# Tuning a nanobody against a clostridial zinc ribbon protein

The target, a zinc ribbon domain-containing protein from an unclassified Clostridium: MNLNRKCFFCGTRYHYCPSCPDDELKPVWHVLFCKETCKQMDKILSDHTFKKIADAEAYAALSALTYDLDKIDNPDNVRHIKEILASHKTKKTPQKTPDATASEKQ

The starting nanobody: QVQLAESGGGLVQPGGSLRLSCSASGGTYSIRMYGWYRQAPGKQRELVASILTNSDKDTNYADSVKGRFTISRDNVEKRVYLEMNNLKPEDTAVYYCNAVTIYHAYWGQGTQVTVSS

Predicted starting complex, target first:
């Protein structure tokens, strides 16, 4: 089978032929993505970039998905995922006081 | 919402060349892929070429145009091009610019290419 497409998110080559019998019932998002998790992750990263979701929301959304970072052949996407995942480790960072005095002086 | 406008079509002799252009405006930052499609009378619309917006080299071509047509883009000007060389009568069709986001596909109005002696 001819691998005639490259996934926008992970760079994996895959087959999609919307006019072929095997693929005519598949969702049209297959024109861009090899699988649904790639579509979902592309949306999460885009929404995070344009501040439609915060770090915590992006972390939760990525954590609900199963994926293999080693299979993502896109350094920018890998870096972005790692940054989001690292943002949640702040549970070990002491809560900053809401007092303006504390935020002004270190 | 993306708006697409094609230009560069026309009448050309066999063996000739044309360069199609497509300008994109509106929410262009969301575009993941540009494409050129064509439709001849009585035939289904077919993909001619496509290019992903996250690379200049991730292109796809119909077998019938490989080696003769080249898709390219200019991210600064938000333009997509189709260089068509060694044109044949079977390349005669209306050519459509296409842009794809996560949620929607957008199309231009089409430009006629006619290859005839």
């Amino acid at each position: 089978m001819n691998l005639n497409r490259k996934c926008f998110f992970c760079g994996t080559r895959y087959h999609y032929c919307p006019s072929c019998p095997d693929d005519e019932l598949k969702p049209v998002w297959h024109v861009l993505f090899c699988k649904e998790t790639c579509k979902q992750m592309d949306k999460i990263l885009s929404d995070h970039t344009f501040k439609k979701i915060a770090d915590a929301e992006a972390y939760a959304a990525l954590s609900a998905l199963t994926y293999d970072l080693d299979k993502i052949d896109n350094p920018d996407n890998v870096r972005h995922i790692k940054e989001i995942l690292a943002s949640h480790k702040t549970k070990k960072t002491p809560q900053k006081t809401p007092d303006a005095t504390a935020s002004e002086k270190q | 919402q993306v708006q697409l406008a094609e230009s560069g079509g026309g009448l050309v002799q066999p063996g000739g060349s044309l360069r199609l252009s497509c300008s994109a405006s509106g929410g262009t930052y969301s575009i993941r892929m540009y494409g050129w499609y064509r439709q001849a009378p009585g035939k289904q619309r077919e993909l001619v070429a496509s290019i992903l917006t996250n690379s200049d080299k991730d292109t796809n071509y119909a077998d019938s145009v490989k080696g003769r047509f080249t898709i390219s883009r200019d991210n600064v000007e938000k333009r997509v091009y189709l260089e068509m060389n060694n044109l044949k009568p079977e390349d005669t069709a209306v050519y459509y610019c296409n842009a794809v986001t996560i949620y929607h596909a957008y199309w231009g109005q089409g430009t006629q290419v006619t290859v005839s002696s």

The site combined the target's K6 on a strand, F8 in a loop, and a helical surface bearing V31, L32, K39, D42, K43 and F50. Numbering is sequential along each chain, with no antibody scheme.

All structures and outcomes here were computed, and none was tested experimentally. Each trial made swaps in the template, the best nanobody so far.

## Trial 1

R32→Y + D58→H ranked far worse than the start. In CDR1, R32 had lain against target F8 and L32 and paired with D42; in CDR2, D58 had paired with target K6. Both salt-bridging charges were removed, and no reliable pose emerged.

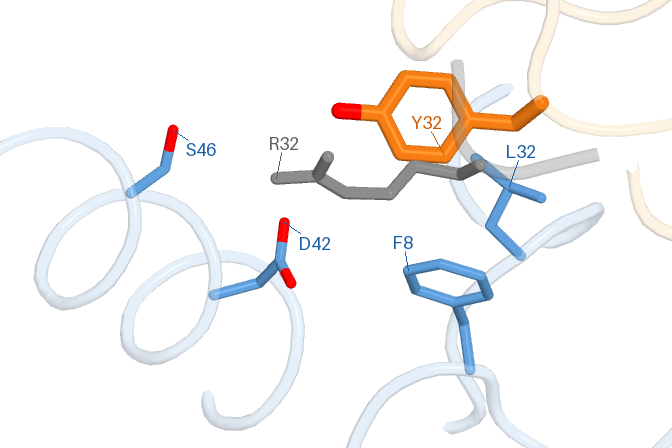
R32→Y by target F8, L32 and D42, with the old side chain gray, the new orange and target residues blue. Throughout, dashed lines are the polar contacts of just the one model drawn; the text goes by what most predictions agree on, which may be fewer bonds.

## Trial 2

With N54→D + I102→T, predicted binding was much weaker. N54 in CDR2 had hydrogen-bonded to the target's F8 backbone, while I102 in CDR3 had rested on target K39, D42 and K43. The variant could not be placed confidently; an added charge or lost hydrophobic surface might have been responsible.

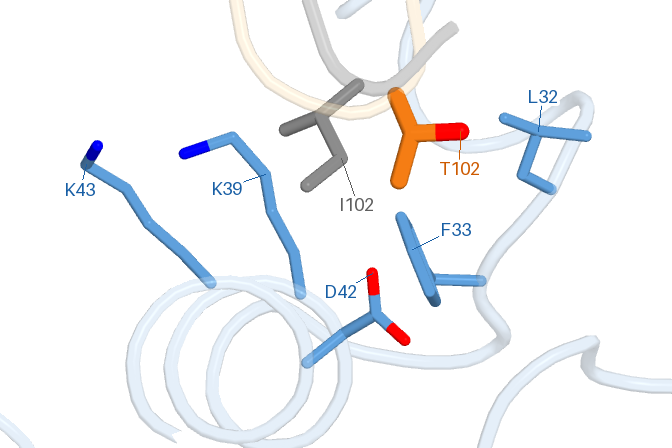
I102→T beside target K39, D42 and K43.

## Trial 3

M33→L + L52→W made binding far less likely, by the model. M33 in CDR1 had covered target V31 and L32, and L52 in CDR2 target K6 and F8. Both replacements were hydrophobic, suggesting a problem of shape, though the pose was too uncertain to tell.

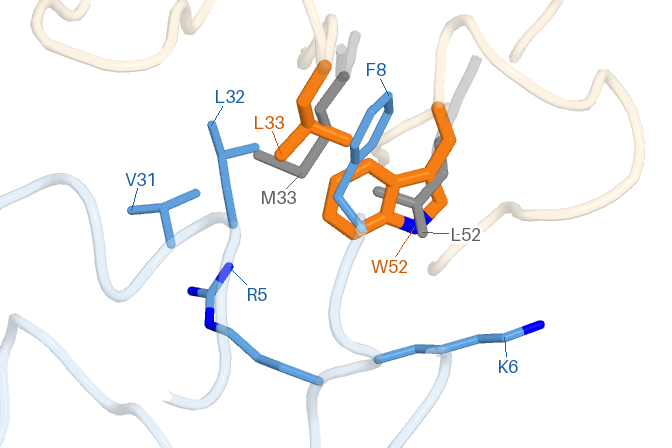
M33→L + L52→W near target K6, F8, V31 and L32.

## Trial 4

Predicted affinity fell sharply with L52→I + I102→L. These swaps merely moved a branch in the side chains facing target F8 and the K39–K43 stretch, yet left no dependable pose. At least one position seemed sensitive to exact shape.

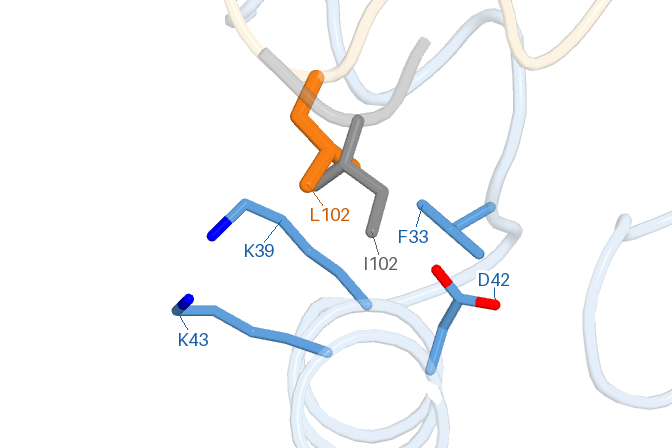
I102→L beside target K39, D42 and K43.

## Trial 5

I102→V + Y103→F greatly weakened the modelled interaction. Valine shortened the side chain lying on the target helix, and phenylalanine removed the hydroxyl from Y103, which had hydrogen-bonded to target K43. With no trustworthy pose, neither loss could be singled out.

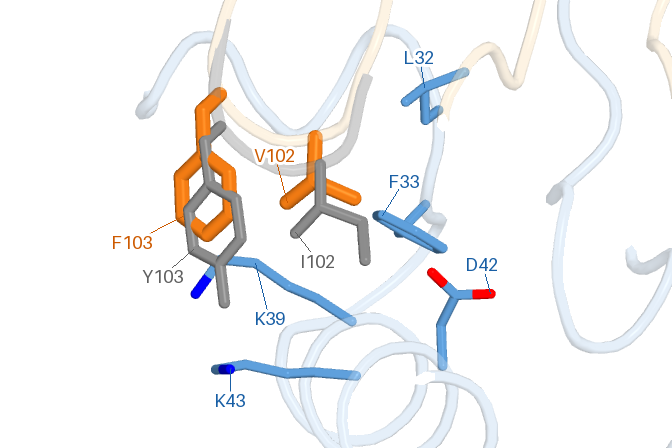
I102→V + Y103→F near target K39, D42 and K43.

## Trial 6

S30→T + T53→M + Y103→D ranked better and became the template. Position 30 still made no steady contact, and 53 still grazed target F8. D103 gave up tyrosine's contacts with target K43 and only brushed K39, though an acid may have suited those lysines. Elsewhere, binder D56 gained a salt bridge to target K6, while binder N54 lost its hydrogen bond and packing with target F8.

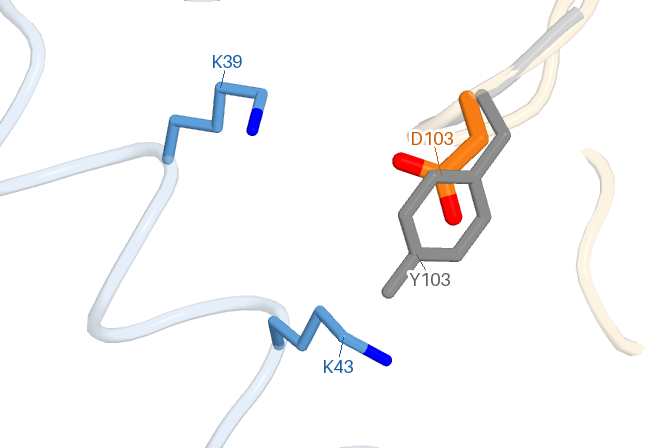
Y103→D beside target K39 and K43.

## Trial 7

Y29→D + R32→I + D103→A left predicted binding far weaker than the new template's. The swaps removed the CDR1 ring lying against target F50, the salt bridge to target D42 and the acid near target K39. No convincing pose remained.

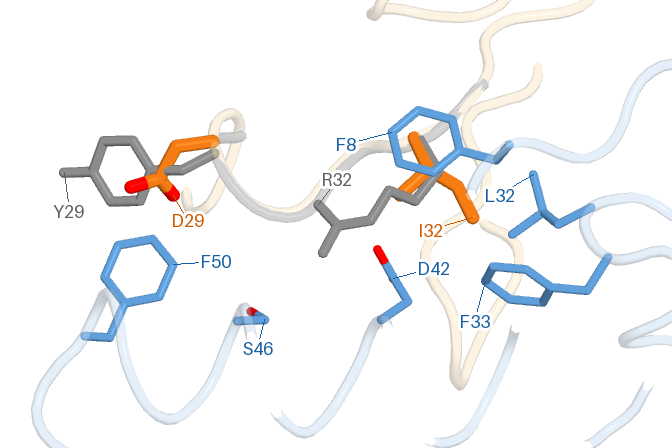
Y29→D + R32→I, laid onto the earlier pose, near target F8, D42 and F50.

## Trial 8

For D56→K + D58→E, predicted affinity was lower. E58 preserved the packing and salt bridge with target K6, whereas K56 left that lysine and paired with target D73. The new pairing perhaps did not repay the old, although E58's extra length could also have mattered.

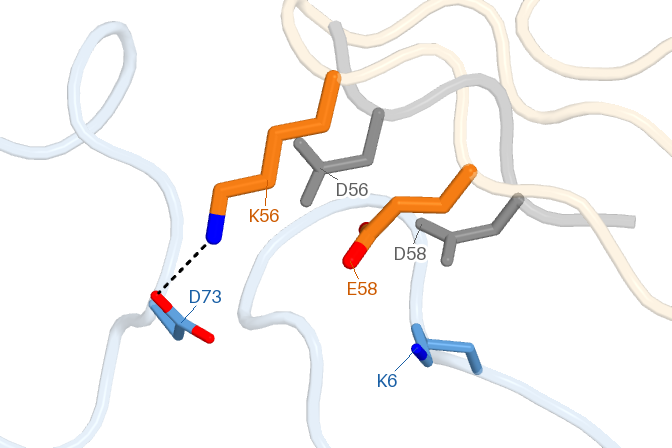
D56→K + D58→E with target K6 and D73.

## Trial 9

R32→W + M33→W ranked far worse. Two flexible side chains spanning target F8, V31 and L32 became bulky rings, neither able to form a salt bridge with target D42. Crowding was plausible, but the placement was unreliable.

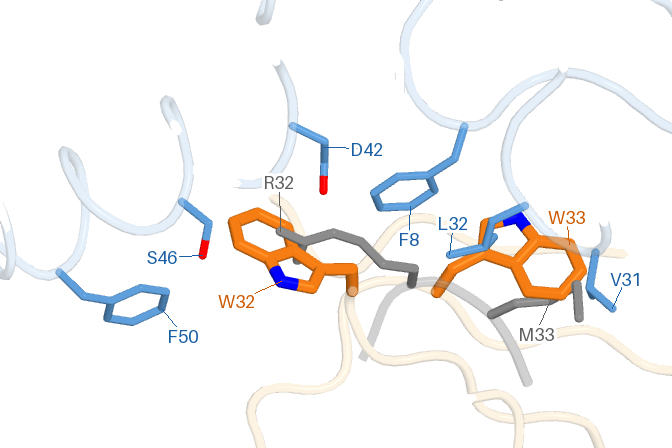
R32→W + M33→W among target F8, V31, L32 and D42.

## Trial 10

The modelled interaction got much weaker with R32→Y + V100→I. Tyrosine again removed the charge facing target D42, while isoleucine enlarged a CDR3 residue already touching target L32. As in trial 1, the pose was unresolved, casting suspicion on the shared swap.

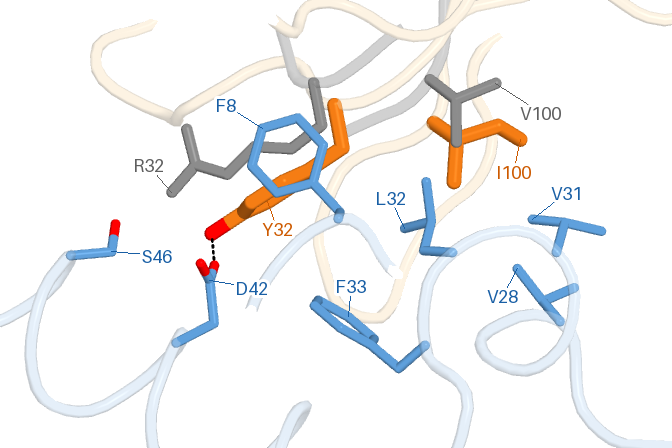
R32→Y + V100→I near target F8, L32 and D42.

## Trial 11

By the model, R32→N + L52→F + N54→E was far less likely to bind. All three original residues had bordered target F8, and short, neutral asparagine could not reproduce arginine's salt bridge to target D42. The new contacts could not be assigned confidently.

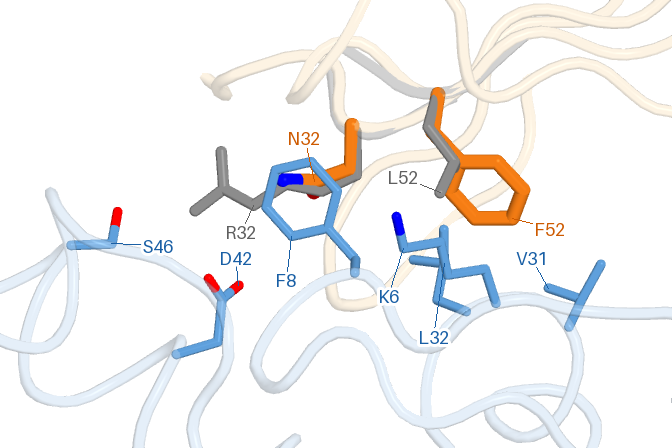
R32→N + L52→F, laid onto the earlier pose, near target K6, F8 and D42.

## Trial 12

T28→V + M33→E + M53→T weakened predicted binding. Position 28 stayed off the interface. E33 abandoned target V31 and L32 for a salt bridge with R5, probably a poor exchange for hydrophobic packing. As threonine returned at 53, binder N54 regained its hold on target F8, and binder D56 lost its bridge to target K6.

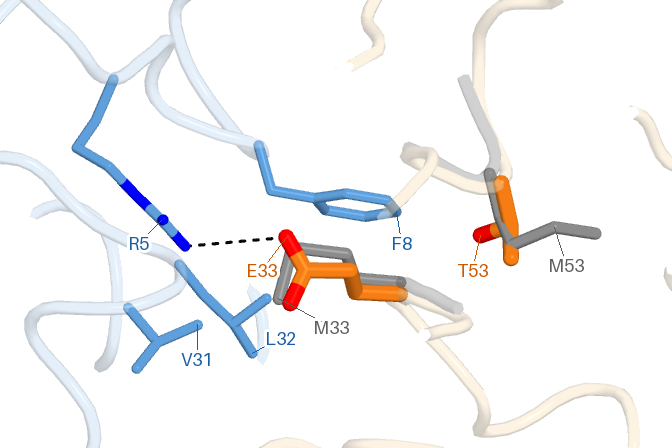
M33→E + M53→T with target R5, F8, V31 and L32.

## Trial 13

K57→R + A105→Q raised predicted affinity, and both swaps were carried forward. Position 57 had no lasting contact either way, Q105 in CDR3 just reached target V28 and V31, and binder D56 lost its salt bridge to target K6. These contacts did not explain the gain.

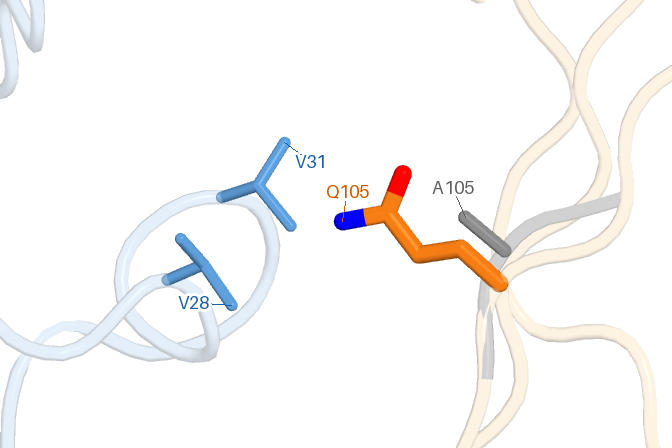
A105→Q beside target V28 and V31.

## Trial 14

L52→F + N54→Y + I102→M ranked far below that template. F52 added target C7 to its contacts, Y54 settled against target F8, and binder Q105 leaned on target V28. M102 kept target K39 and K43 but lost D42. Extra packing evidently did not guarantee a better fit.

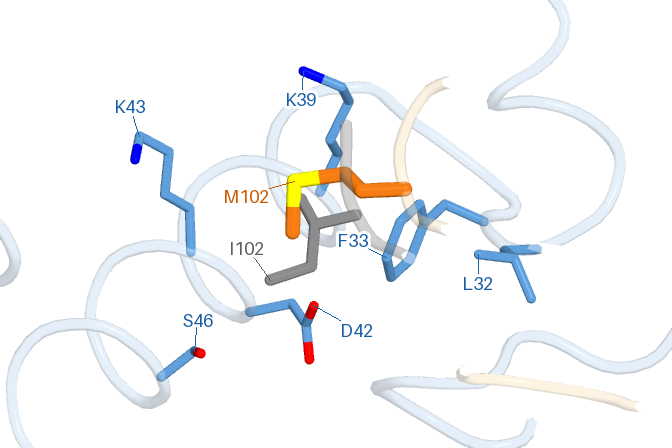
I102→M beside target K39, D42 and K43.

## Trial 15

Predicted binding grew stronger with Y29→F + Y34→M, giving a new template. F29 still lay against target F50, so that contact needed no hydroxyl. Position 34 made no steady target contact, but may have influenced loop shape.

Binder N54 recovered its packing and backbone hydrogen bond with target F8, and binder D56 nestled against target K6. Binder D58 lost its salt bridge to that lysine, and binder N60 its hydrogen bond to the target's N4 backbone. Neither swap could be credited alone.

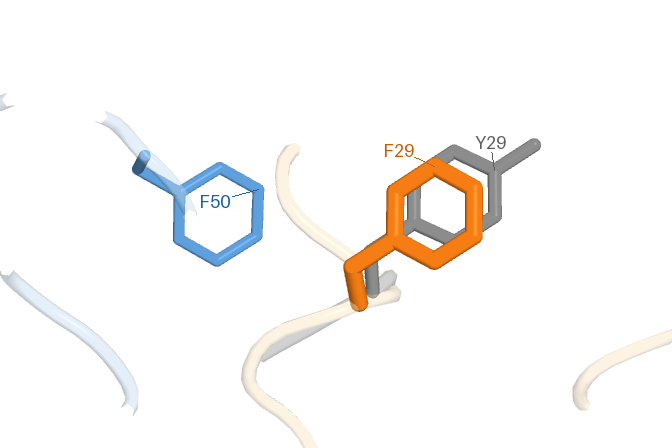
Y29→F beside target F50.

## Trial 16

R32→L + N54→Y sharply lowered predicted affinity. Leucine offered hydrophobic surface but no charge for target D42, and tyrosine replaced the small amide at the target's F8 backbone. The model found no credible arrangement.

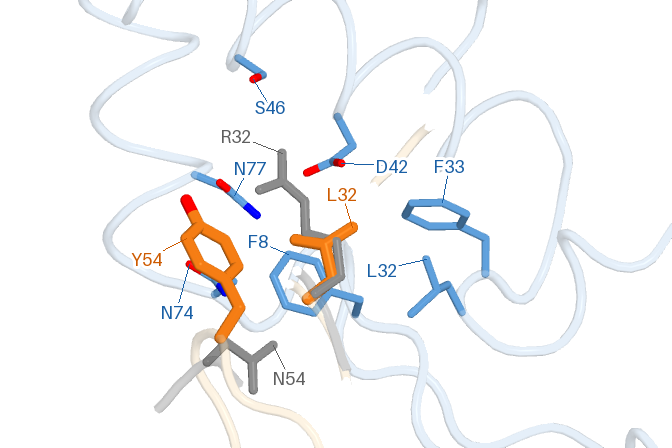
R32→L + N54→Y, laid onto the earlier pose, near target F8, L32 and D42.

## Trial 17

With D56→E + I102→V + D103→S, the modelled interaction was far weaker. The acid paired with target K6 grew longer, while the CDR3 residues near target K43 lost bulk and charge. The pose became doubtful, as it had in trial 5, which also put valine at 102.

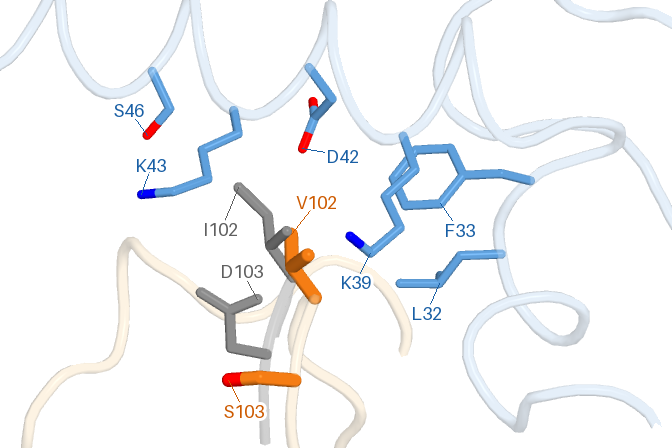
I102→V + D103→S near target K39, D42 and K43.

## Trial 18

R32→H + T101→I ranked far worse. H32 still touched target F8 and L32, but met D42 with a hydrogen bond instead of a salt bridge, suggesting that charge mattered. Position 101 lost its glancing contact with target L32. Binder D58 replaced D56 in pairing with target K6, and binder I102 slipped off target D42. New packing by binder D103 on target W29 and binder Q105 on target V28 did not compensate.

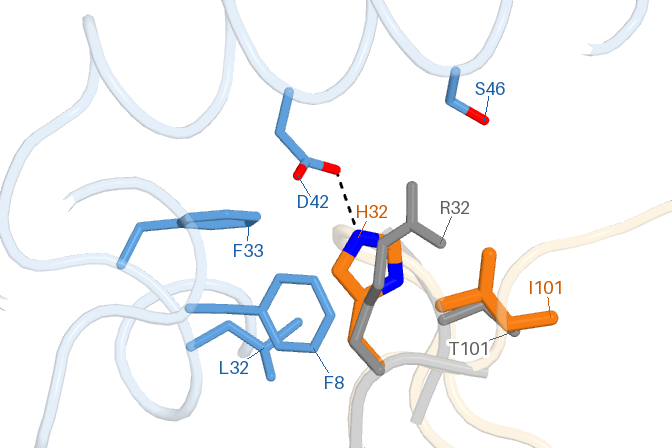
R32→H + T101→I near target F8, L32 and D42.

## The resulting design

The best nanobody came from trial 15: QVQLAESGGGLVQPGGSLRLSCSASGGTFTIRMMGWYRQAPGKQRELVASILMNSDRDTNYADSVKGRFTISRDNVEKRVYLEMNNLKPEDTAVYYCNAVTIDHQYWGQGTQVTVSS

It carried Y29→F + S30→T + Y34→M + T53→M + K57→R + Y103→D + A105→Q and ranked far better than the start, with a confidently predicted interface.

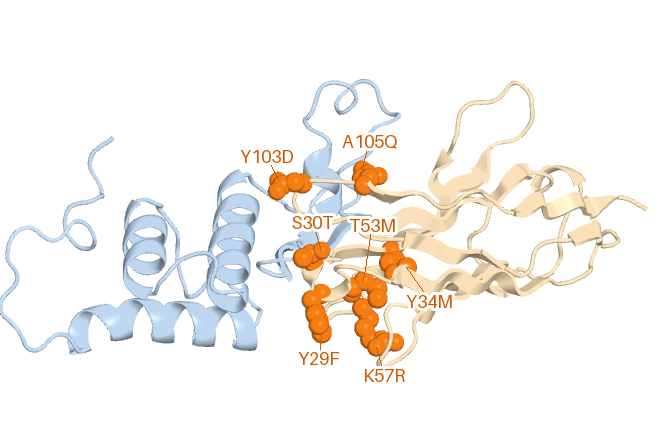
The final complex, with the target pale blue, the binder pale orange and side chains that differ from the start as orange spheres.

## What this target wants

The predictions favored keeping the core contacts and changing their surroundings. At binder position 32 they favored arginine, which could lie across target F8 and L32 while pairing with D42. At 102 they favored isoleucine against target K39, D42 and K43. Every variant altering either ranked far worse, although each carried other swaps too.

Around that core, the preferred binder had an aromatic ring at 29 for target F50, hydrophobic M33 and V100 at the target's V31–L32 patch, and leucine at 52 against target K6 and F8. Its N54 met the target's F8 backbone, and acids at 56 and 58 paired with target K6 and R13 respectively. These polar contacts came and went among improving designs, so they appeared more negotiable.

The predictions argued against removing the charge at 32, reshaping 52 or 102 even conservatively, and, more tentatively, putting an acid at 33, a base at 56 or bulky rings around target F8.